# Replacements in a minibinder against an HD domain-containing protein

The starting design was a 75-residue minibinder with three helices, set against an HD domain-containing protein from Gammaproteobacteria.

Target sequence: MVAQCSPAFLLNHCLRSYAFGLAMSHKVKTTIDKEVYFLGAIMHDLGLTKTYDIGGTFELDGAQAARSFCIDRNISPEKADLIHEMVAHHNSVGIAHKKDSEISLLHFAAGLDVAGFWLNDINPKTLSEVIDNFPRLDFKEGMKQLLNEQIKRKPMSYMKPFIKLGFLKKIDTTPF

Starting binder: PSKIERKIDEAVDEVMEFFSLLNGLPLEELINFAETYLEEVEEELEEVDDDDEEAEYARFWIRVLRRVIKKLKAQ

Predicted starting complex, target first:
Amino acid sequence: MVAQCSPAFLLNHCLRSYAFGLAMSHKVKTTIDKEVYFLGAIMHDLGLTKTYDIGGTFELDGAQAARSFCIDRNISPEKADLIHEMVAHHNSVGIAHKKDSEISLLHFAAGLDVAGFWLNDINPKTLSEVIDNFPRLDFKEGMKQLLNEQIKRKPMSYMKPFIKLGFLKKIDTTPF
Amino acid sequence: PSKIERKIDEAVDEVMEFFSLLNGLPLEELINFAETYLEEVEEELEEVDDDDEEAEYARFWIRVLRRVIKKLKAQ
């Protein structure tokens, strides 16, 4: 499943996104469904894996894979649709924070882990504990490589402008 | 406003929001990212046919980036 198709640094990133979301839950107004949030967090980067990259923008490739997995496991269509939207919008700056709490929370948590966004919204001790439990490994170089490969093959991908406008520099300068 | 103008306004807002998240980087570096990418897109546009989807994509981002640069320099 996710562990079988993801490099270790990417799997650990998804696990940290779950843990960070729980630690950042004060940023959202409603109580989240933890099953929905876990499934969305663990699957949100499936579109960066060879198994689930179907040539679309990786957020949508991953969203399709996550929804199909949920339906195959008899998760309700309503939850599967929410998980699809979590994955599809996890990089949607300016938009994701206005959506359902599970969607916005994954956006905040993944953004924190990848690029250090919203670092002031998490306790530094909690940040360190999450990283100790799920080490970053080769995350900065591995993620930059995956993102560069995406925009090389997919020149009209959603992330290309942001990658060109400083996202990779921010990944490099993240203090963890 | 037309559909395309709304899309441009939304993209400008998205880039400005993204730059606010890069607040640890100096303003001149953000301007440099935007100007460098604008030049790159302008070069790519010269290499494709006017009717190509890539040409339309490039023209869209040129308009977005010019507005972003103007906003950044006004700060």
């Amino acid at each position: 499943m996710v562990a079988q198709c993801s490099p270790a640094f990417l799997l650990n990133h998804c696990l940290r996104s779950y843990a960070f979301g729980l630690a950042m839950s004060h940023k959202v107004k409603t109580t989240i469904d933890k099953e929905v949030y876990f499934l969305g967090a663990i699957m949100h980067d499936l579109g960066l894996t060879k198994t689930y990259d179907i040539g679309g923008t990786f957020e949508l490739d991953g969203a399709q894979a996550a929804r199909s997995f949920c339906i195959d496991r008899n998760i309700s269509p309503e939850k599967a649709d929410l998980i699809h939207e979590m994955v599809a919008h996890h990089n949607s700056v300016g938009i994701a924070h206005k959506k359902d709490s599970e969607i916005s929370l994954l956006h905040f948590a993944a953004g924190l882990d990848v690029a250090g966004f919203w670092l002031n919204d998490i306790n530094p001790k909690t940040l360190s504990e999450v990283i100790d439990n799920f080490p970053r490994l080769d995350f900065k170089e591995g993620m930059k490589q995956l993102l560069n490969e995406q925009i090389k093959r997919k020149p009209m991908s959603y992330m290309k402008p942001f990658i060109k406008l400083g996202f990779l520099k921010k990944i490099d300068t993240t203090p963890f | 406003p037309s559909k395309i103008e709304r899309k441009i306004d939304e993209a400008v807002d998205e880039v400005m929001e993204f730059f606010s998240l890069l607040n640890g980087l100096p303003l001149e570096e953000l301007i440099n990212f935007a100007e460098t990418y604008l030049e790159e897109v302008e070069e790519e546009l010269e290499e494709v046919d006017d009717d190509d989807e890539e040409a339309e994509y490039a023209r869209f981002w040129i308009r977005v980036l010019r507005r972003v640069i103007k906003k950044l320099k006004a700060q």

All structures and outcomes here were computed, and none was measured.

The binder's first helix and the following loop lay along a largely nonpolar surface, with Phe18 against the target's Phe117, Phe162, Leu165 and Phe167. The second helix brought Phe33 and Tyr37 alongside target Leu165, while its Glu29, Glu40 and Glu44 paired with target Lys169, Lys164 and Lys160, respectively. From the third helix, Tyr57 and Trp61 reached target Met156 and Pro161.

Each step altered the incumbent, the best design so far, and was compared with it.

## Step 1: L22Q, Y37D, E40D

With L22Q, Y37D and E40D, the design ranked far worse and was discarded. No reliable pose emerged, so only the old contacts could be read. Binder Leu22 had touched target Phe117, Gly166 and Lys170, and Tyr37 had covered Pro161, Lys164 and Leu165. Polar replacements probably suited these surfaces poorly, and the shorter Asp40 may have struggled to reach Lys164.

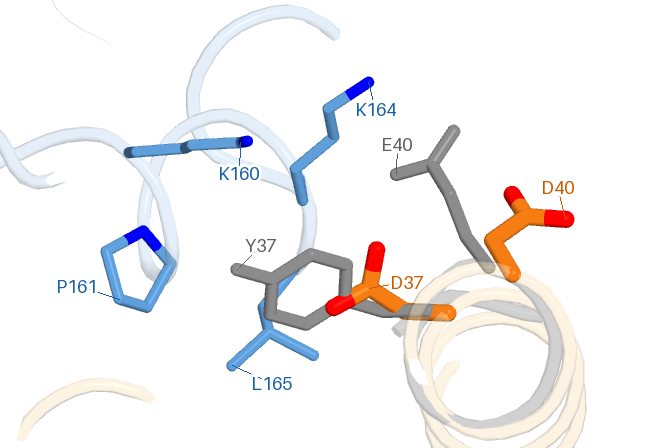
Y37D and E40D, laid onto the earlier design's pose near target Lys160, Pro161, Lys164 and Leu165, with old side chains gray, new ones orange and target residues blue. Each close-up shows one of several predicted models, with close polar atoms joined by dashes; the description keeps to bonds found in a majority of the models.

## Step 2: E14M, L30F

The pair E14M and L30F ranked better and became the incumbent. In the first helix, Glu14 had rested on target Ile95, whereas Met14 lay against Val93 and Phe162. In the second, Phe30 reached target Leu165, where Leu30 had made no lasting contact. Binder Phe19 and Tyr37 lost touch with Leu165, and Phe33 with Lys169. The new nonpolar packing plausibly outweighed these losses, though neither replacement was tested alone.

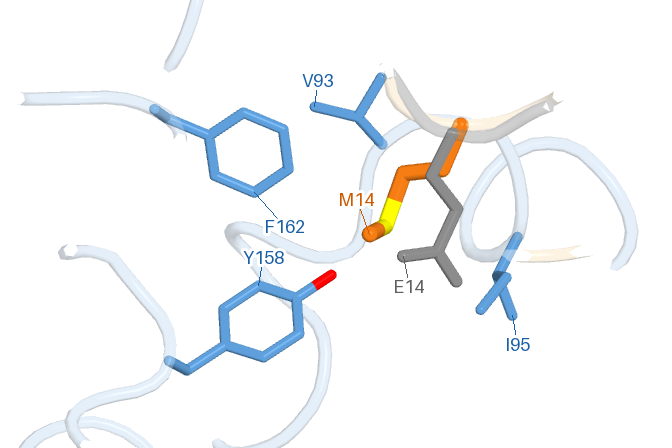
E14M beside target Val93, Ile95, Tyr158 and Phe162.

## Step 3: Y37L, L65F

Y37L with L65F ranked far worse, leaving the incumbent in place. The variant could not be placed with confidence. Binder Tyr37 had lain on target Pro161 and Lys164, while Leu65, in the third helix, had only grazed Leu165. Leucine may have been a poor substitute for a broad ring, or Phe65 may have crowded the binder's helices.

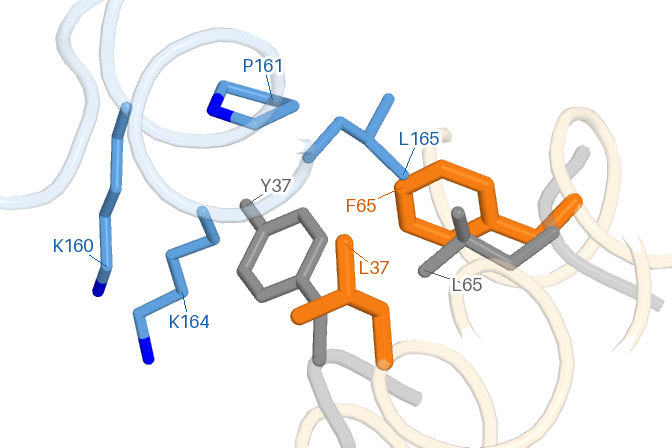
Y37L and L65F near target Pro161, Lys164 and Leu165.

## Step 4: F33D, Y37D

Two aspartates in the second helix, F33D and Y37D, ranked far worse and were dropped. Asp33 formed a salt bridge with target Lys169 but gave up the ring's contacts with Leu165 and Gly166. Asp37 kept Lys164 and lost Pro161, and binder Met14 shifted from target Phe162 to Tyr158. Apparently a new charge pair could not pay for the lost aromatic cover.

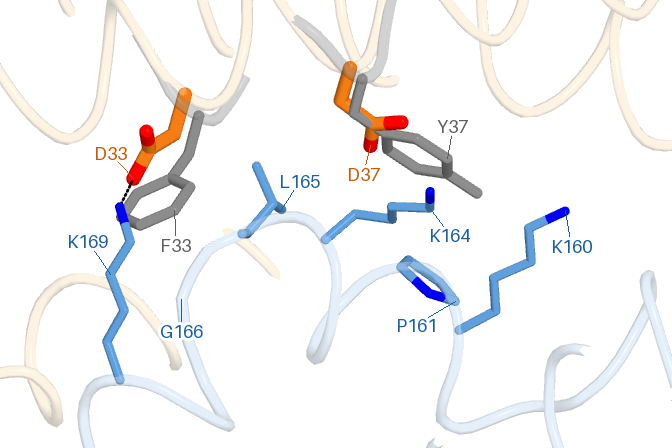
F33D and Y37D with target Pro161, Lys164, Leu165, Gly166 and Lys169.

## Step 5: L22W, F30I, Y57R, W61D

The combination of L22W, F30I, Y57R and W61D also ranked far worse and was rejected. In the loop, Trp22 touched target Gly166 and Lys170 but missed Phe117, which leucine had reached. Ile30 lost Leu165 and Asp61 lost Pro161, although Arg57 stayed on Met156. Nonpolar contacts had gone at several places at once, so no single cause could be assigned.

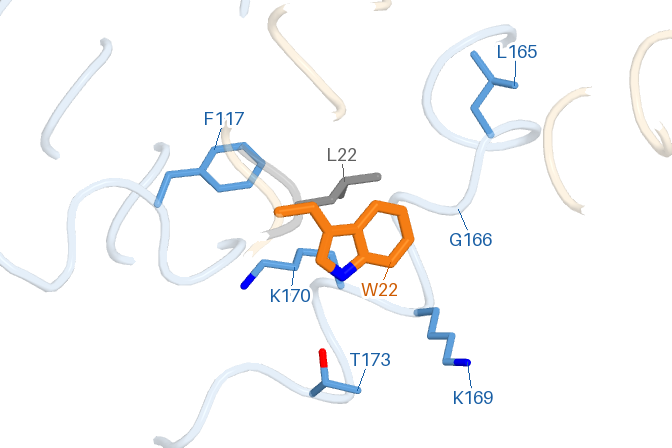
L22W among target Phe117, Gly166, Lys169 and Lys170.

## Step 6: P1M, L22M, F33Y

A new incumbent came from P1M, L22M and F33Y, which together ranked better. Met22 kept target Phe117 and Lys170 and added Gly166, perhaps because its flexible chain followed the surface closely. Tyr33 preserved the ring's contacts with Leu165 and Gly166. Position 1 had no stable target contact before or after, and binder Leu25 lost Lys169. These small differences did not settle which replacement helped.

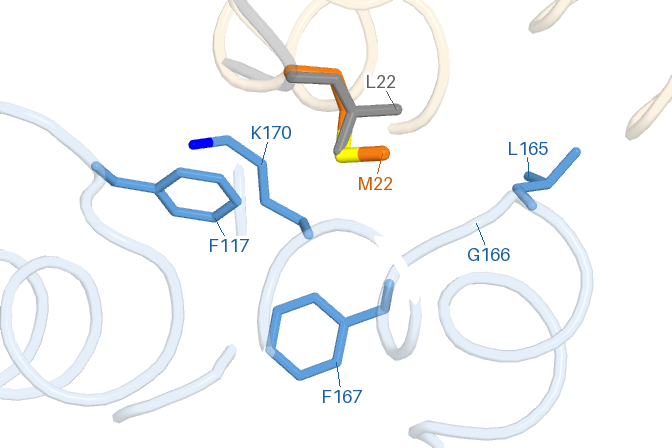
L22M beside target Phe117, Gly166 and Lys170.

## Step 7: N23A, E44D, Y57F

N23A, E44D and Y57F ranked worse and were not kept. Shortening binder Glu44 to aspartate removed its salt bridge with target Lys160. Phe57 retained Met156 and added Pro161, while loop position 23 only brushed Lys170 in either form. Binder Met14 also slipped off target Val93. Either lost contact, or the missing tyrosine hydroxyl, might have mattered.

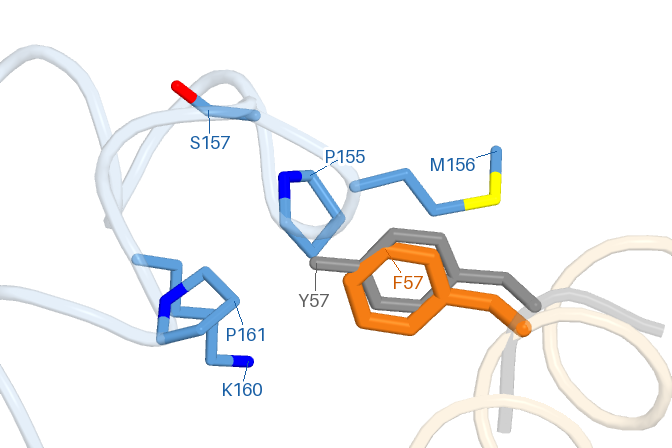
Y57F near target Met156, Lys160 and Pro161.

## Step 8: M22L, F30L, V41T, A55G

The ranking stayed about the same with M22L, F30L, V41T and A55G, so the incumbent stood. Leu22 made the same target contacts as methionine. Leu30 let go of target Leu165, but binder Phe19, Tyr37 and Leu65 now reached it, which suggested that neighbors could share this job. Positions 41 and 55 had no steady hold on the target in either design.

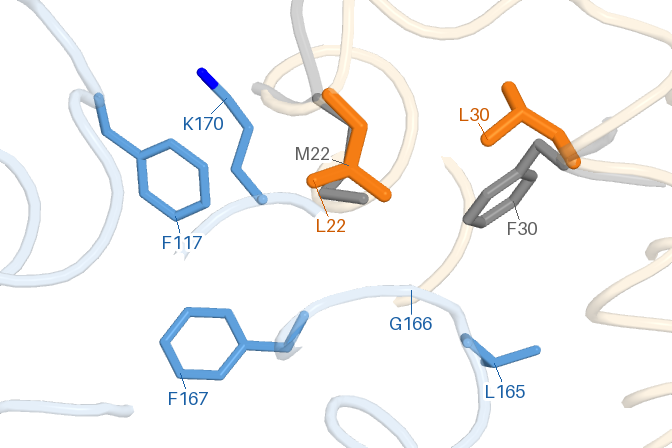
M22L and F30L with target Phe117, Leu165, Gly166 and Lys170.

## Step 9: D9P, M22L, N23G, V41N

D9P, M22L, N23G and V41N ranked roughly level with the incumbent and were set aside. This time Leu22 retained only target Lys170, and Gly23 lost asparagine's faint touch on that lysine. Positions 9 and 41 remained without stable target contacts. The bridge from binder Glu44 to target Lys160 disappeared too, suggesting it was dispensable. The contacts did not explain why thinner packing at position 22 cost so little.

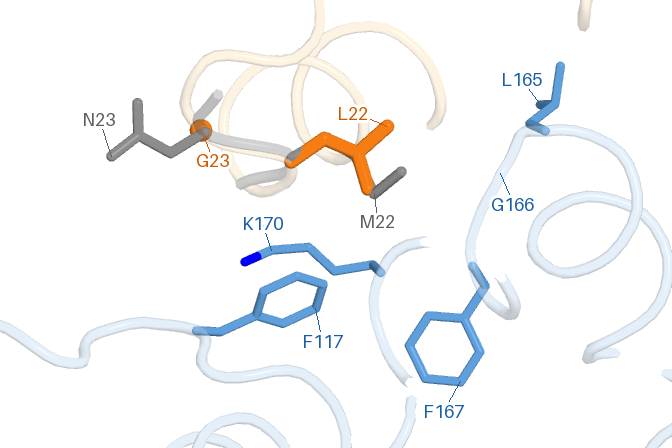
M22L and N23G near target Phe117, Gly166 and Lys170.

## Step 10: L21M, M22H, Y37G

The variant carrying L21M, M22H and Y37G ranked far worse and went no further. Met21, in the first helix, kept target Phe117 and Trp118 and added Val93, while His22 lost Gly166. Gly37 lost Pro161 and scarcely met Lys164, which binder Val41 and Glu44 now contacted. The bridge from binder Glu29 to target Lys169 broke. Removing the ring at 37 was a plausible cause, since glycine offers little packing and tends to destabilize helices.

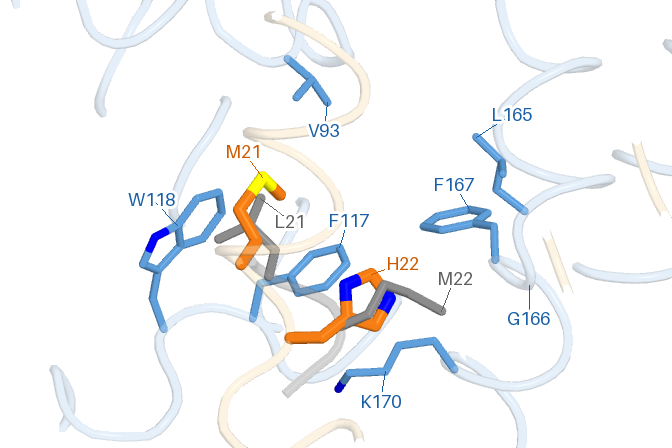
L21M and M22H beside target Val93, Phe117, Trp118, Gly166 and Lys170.

## Step 11: V15A, F18K, A34M, Y57Q

Together, V15A, F18K, A34M and Y57Q ranked far worse, and the incumbent remained. No dependable pose was found. Binder Phe18 had sat among target Phe117, Phe162, Leu165 and Phe167, where a lysine's charge would probably be costly to bury. The other replacements shrank Val15 beside target Leu165, enlarged Ala34 at that leucine's edge, and removed the Tyr57 ring from Met156. Any could have contributed.

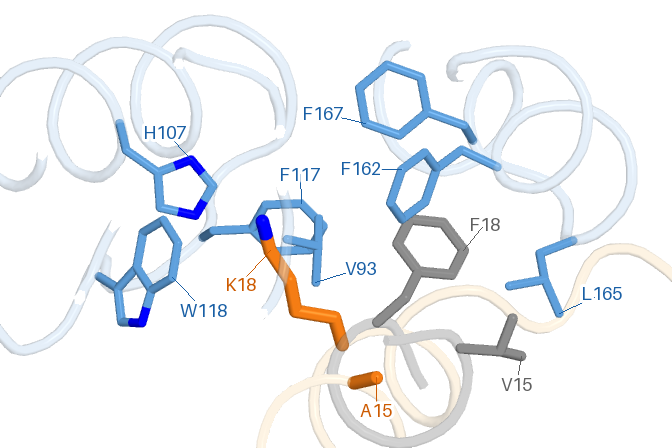
F18K and V15A near target Phe117, Phe162, Leu165 and Phe167.

## Step 12: L25M, V41N, E44D, D52S

L25M, V41N, E44D and D52S ranked better, and all were carried forward. In the loop, Met25 reached target Lys169, which Leu25 had no longer held; methionine can lie along a lysine's hydrocarbon stem. Asn41 and Ser52, like their predecessors, made no lasting target contact. Asp44 again lost the bridge to Lys160, further evidence that it was unnecessary. Met25 offered the most visible explanation, but its effect was not isolated.

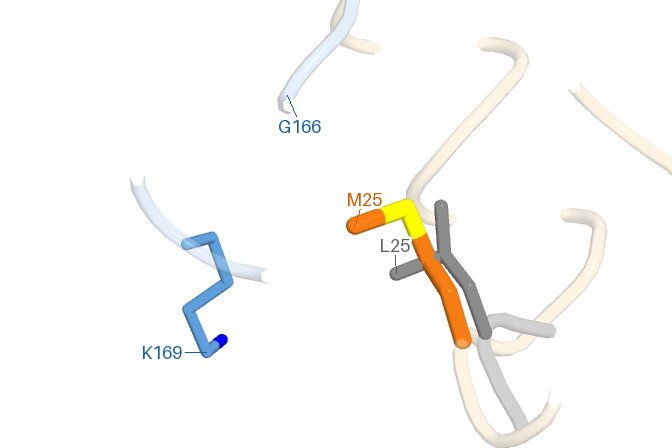
L25M beside target Gly166 and Lys169.

## Step 13: F18W, A34Q, Y57S

Introducing F18W, A34Q and Y57S gave a design that ranked far worse and was abandoned. Trp18 kept the target's phenylalanines and gained Val93 but lost Leu165. Gln34 pressed on Leu165, which alanine had only skimmed, and Ser57 still touched Met156. Elsewhere, binder Met22 lost Phe117, Phe30 lost Leu165 and Glu54 lost Met156, while Tyr37 and Leu65 gained Leu165. The larger side chains may have disturbed a close fit, and serine offered less surface than tyrosine.

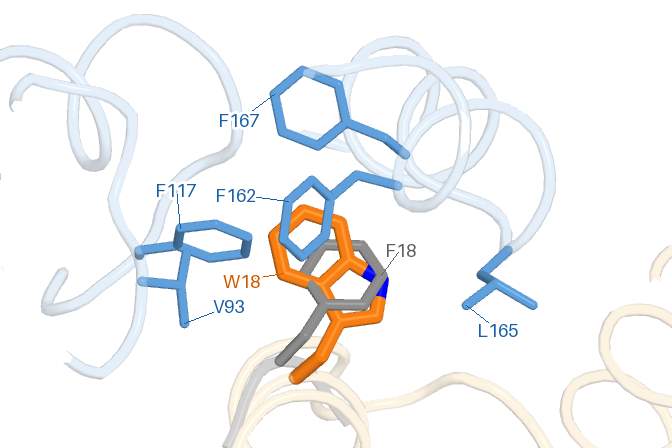
F18W among target Val93, Phe117, Phe162, Leu165 and Phe167.

## Step 14: A34S, E56I, R63E

With A34S, E56I and R63E the design ranked about the same, and the incumbent was retained. Ser34 grazed target Leu165 much as alanine had. Positions 56 and 63, in the third helix, had no stable target contacts before or after, which probably explained why their changes in charge were tolerated.

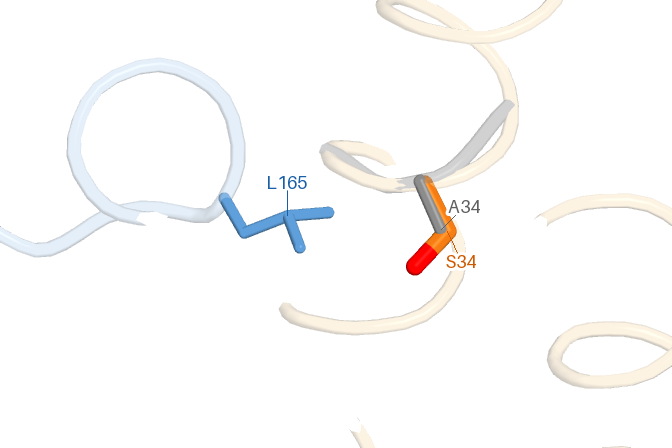
A34S beside target Leu165.

## Step 15: V15M, Y33R, Y37I, E53Y

V15M, Y33R, Y37I and E53Y ranked far worse and were not adopted. Met15 added target Phe162 to valine's contact with Leu165. Arg33 kept Leu165 and hydrogen-bonded to the Lys164 backbone, but lost Gly166. Ile37 added Leu165 to Pro161 and Lys164, and Tyr53 stayed on Met156. Binder Tyr57 gained a hydrogen bond to the target's Ser157 backbone, while Met25 lost Lys169 and Glu40 lost its packing on Lys164. The contacts alone did not explain so large a fall; losing both rings and adding a positive charge near target lysines were possible reasons.

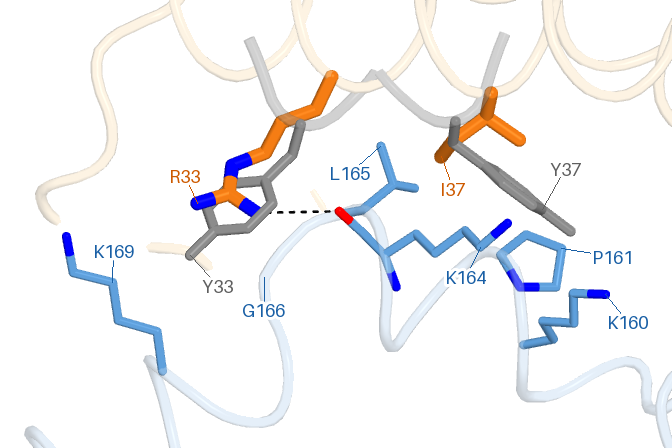
Y33R and Y37I with target Pro161, Lys164, Leu165, Gly166 and Lys169.

## The final design

The best design came from step 12. It ranked far better than the start and had a confidently predicted interface. It carried P1M, E14M, L22M, L25M, L30F, F33Y, V41N, E44D and D52S.

Final binder: MSKIERKIDEAVDMVMEFFSLMNGMPLEEFINYAETYLEENEEDLEEVDDDSEEAEYARFWIRVLRRVIKKLKAQ

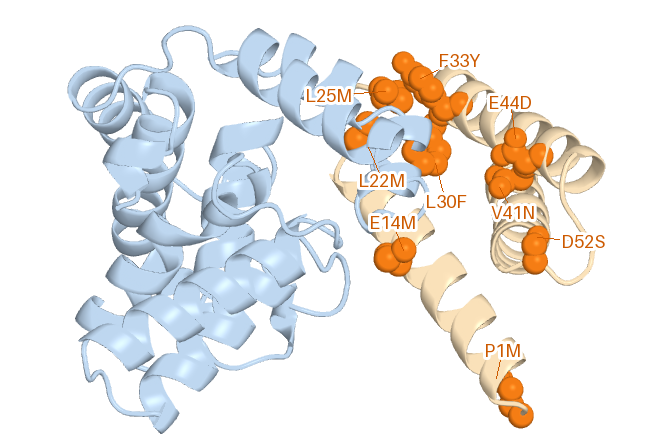
The whole final complex, with the target pale blue, the binder pale orange and side chains that differ from the start as orange spheres.

## What the predictions favored

Because replacements came in groups, these preferences were inferences. The predictions favored nonpolar cover around the target's Phe117, Phe162, Leu165 and Phe167, with phenylalanine at binder position 18 flanked by Met14, Val15 and Leu21. Methionine or leucine suited position 22, and Met25 and Phe30 extended the packing to target Lys169 and Leu165.

They also favored rings along the target's Pro161 to Gly166 stretch: phenylalanine or tyrosine at binder position 33, tyrosine at 37 and tryptophan at 61, with Tyr57 on neighboring Met156. At the rim, binder Glu29 and Glu40 remained paired with target Lys169 and Lys164, whereas the bridge to Lys160 appeared expendable.

The changes to avoid were those found in variants that ranked far worse: lysine or tryptophan at 18, glutamine, histidine or tryptophan at 22, a charge at 33 or 61, large side chains at 34, and loss of the ring at 37 or 57.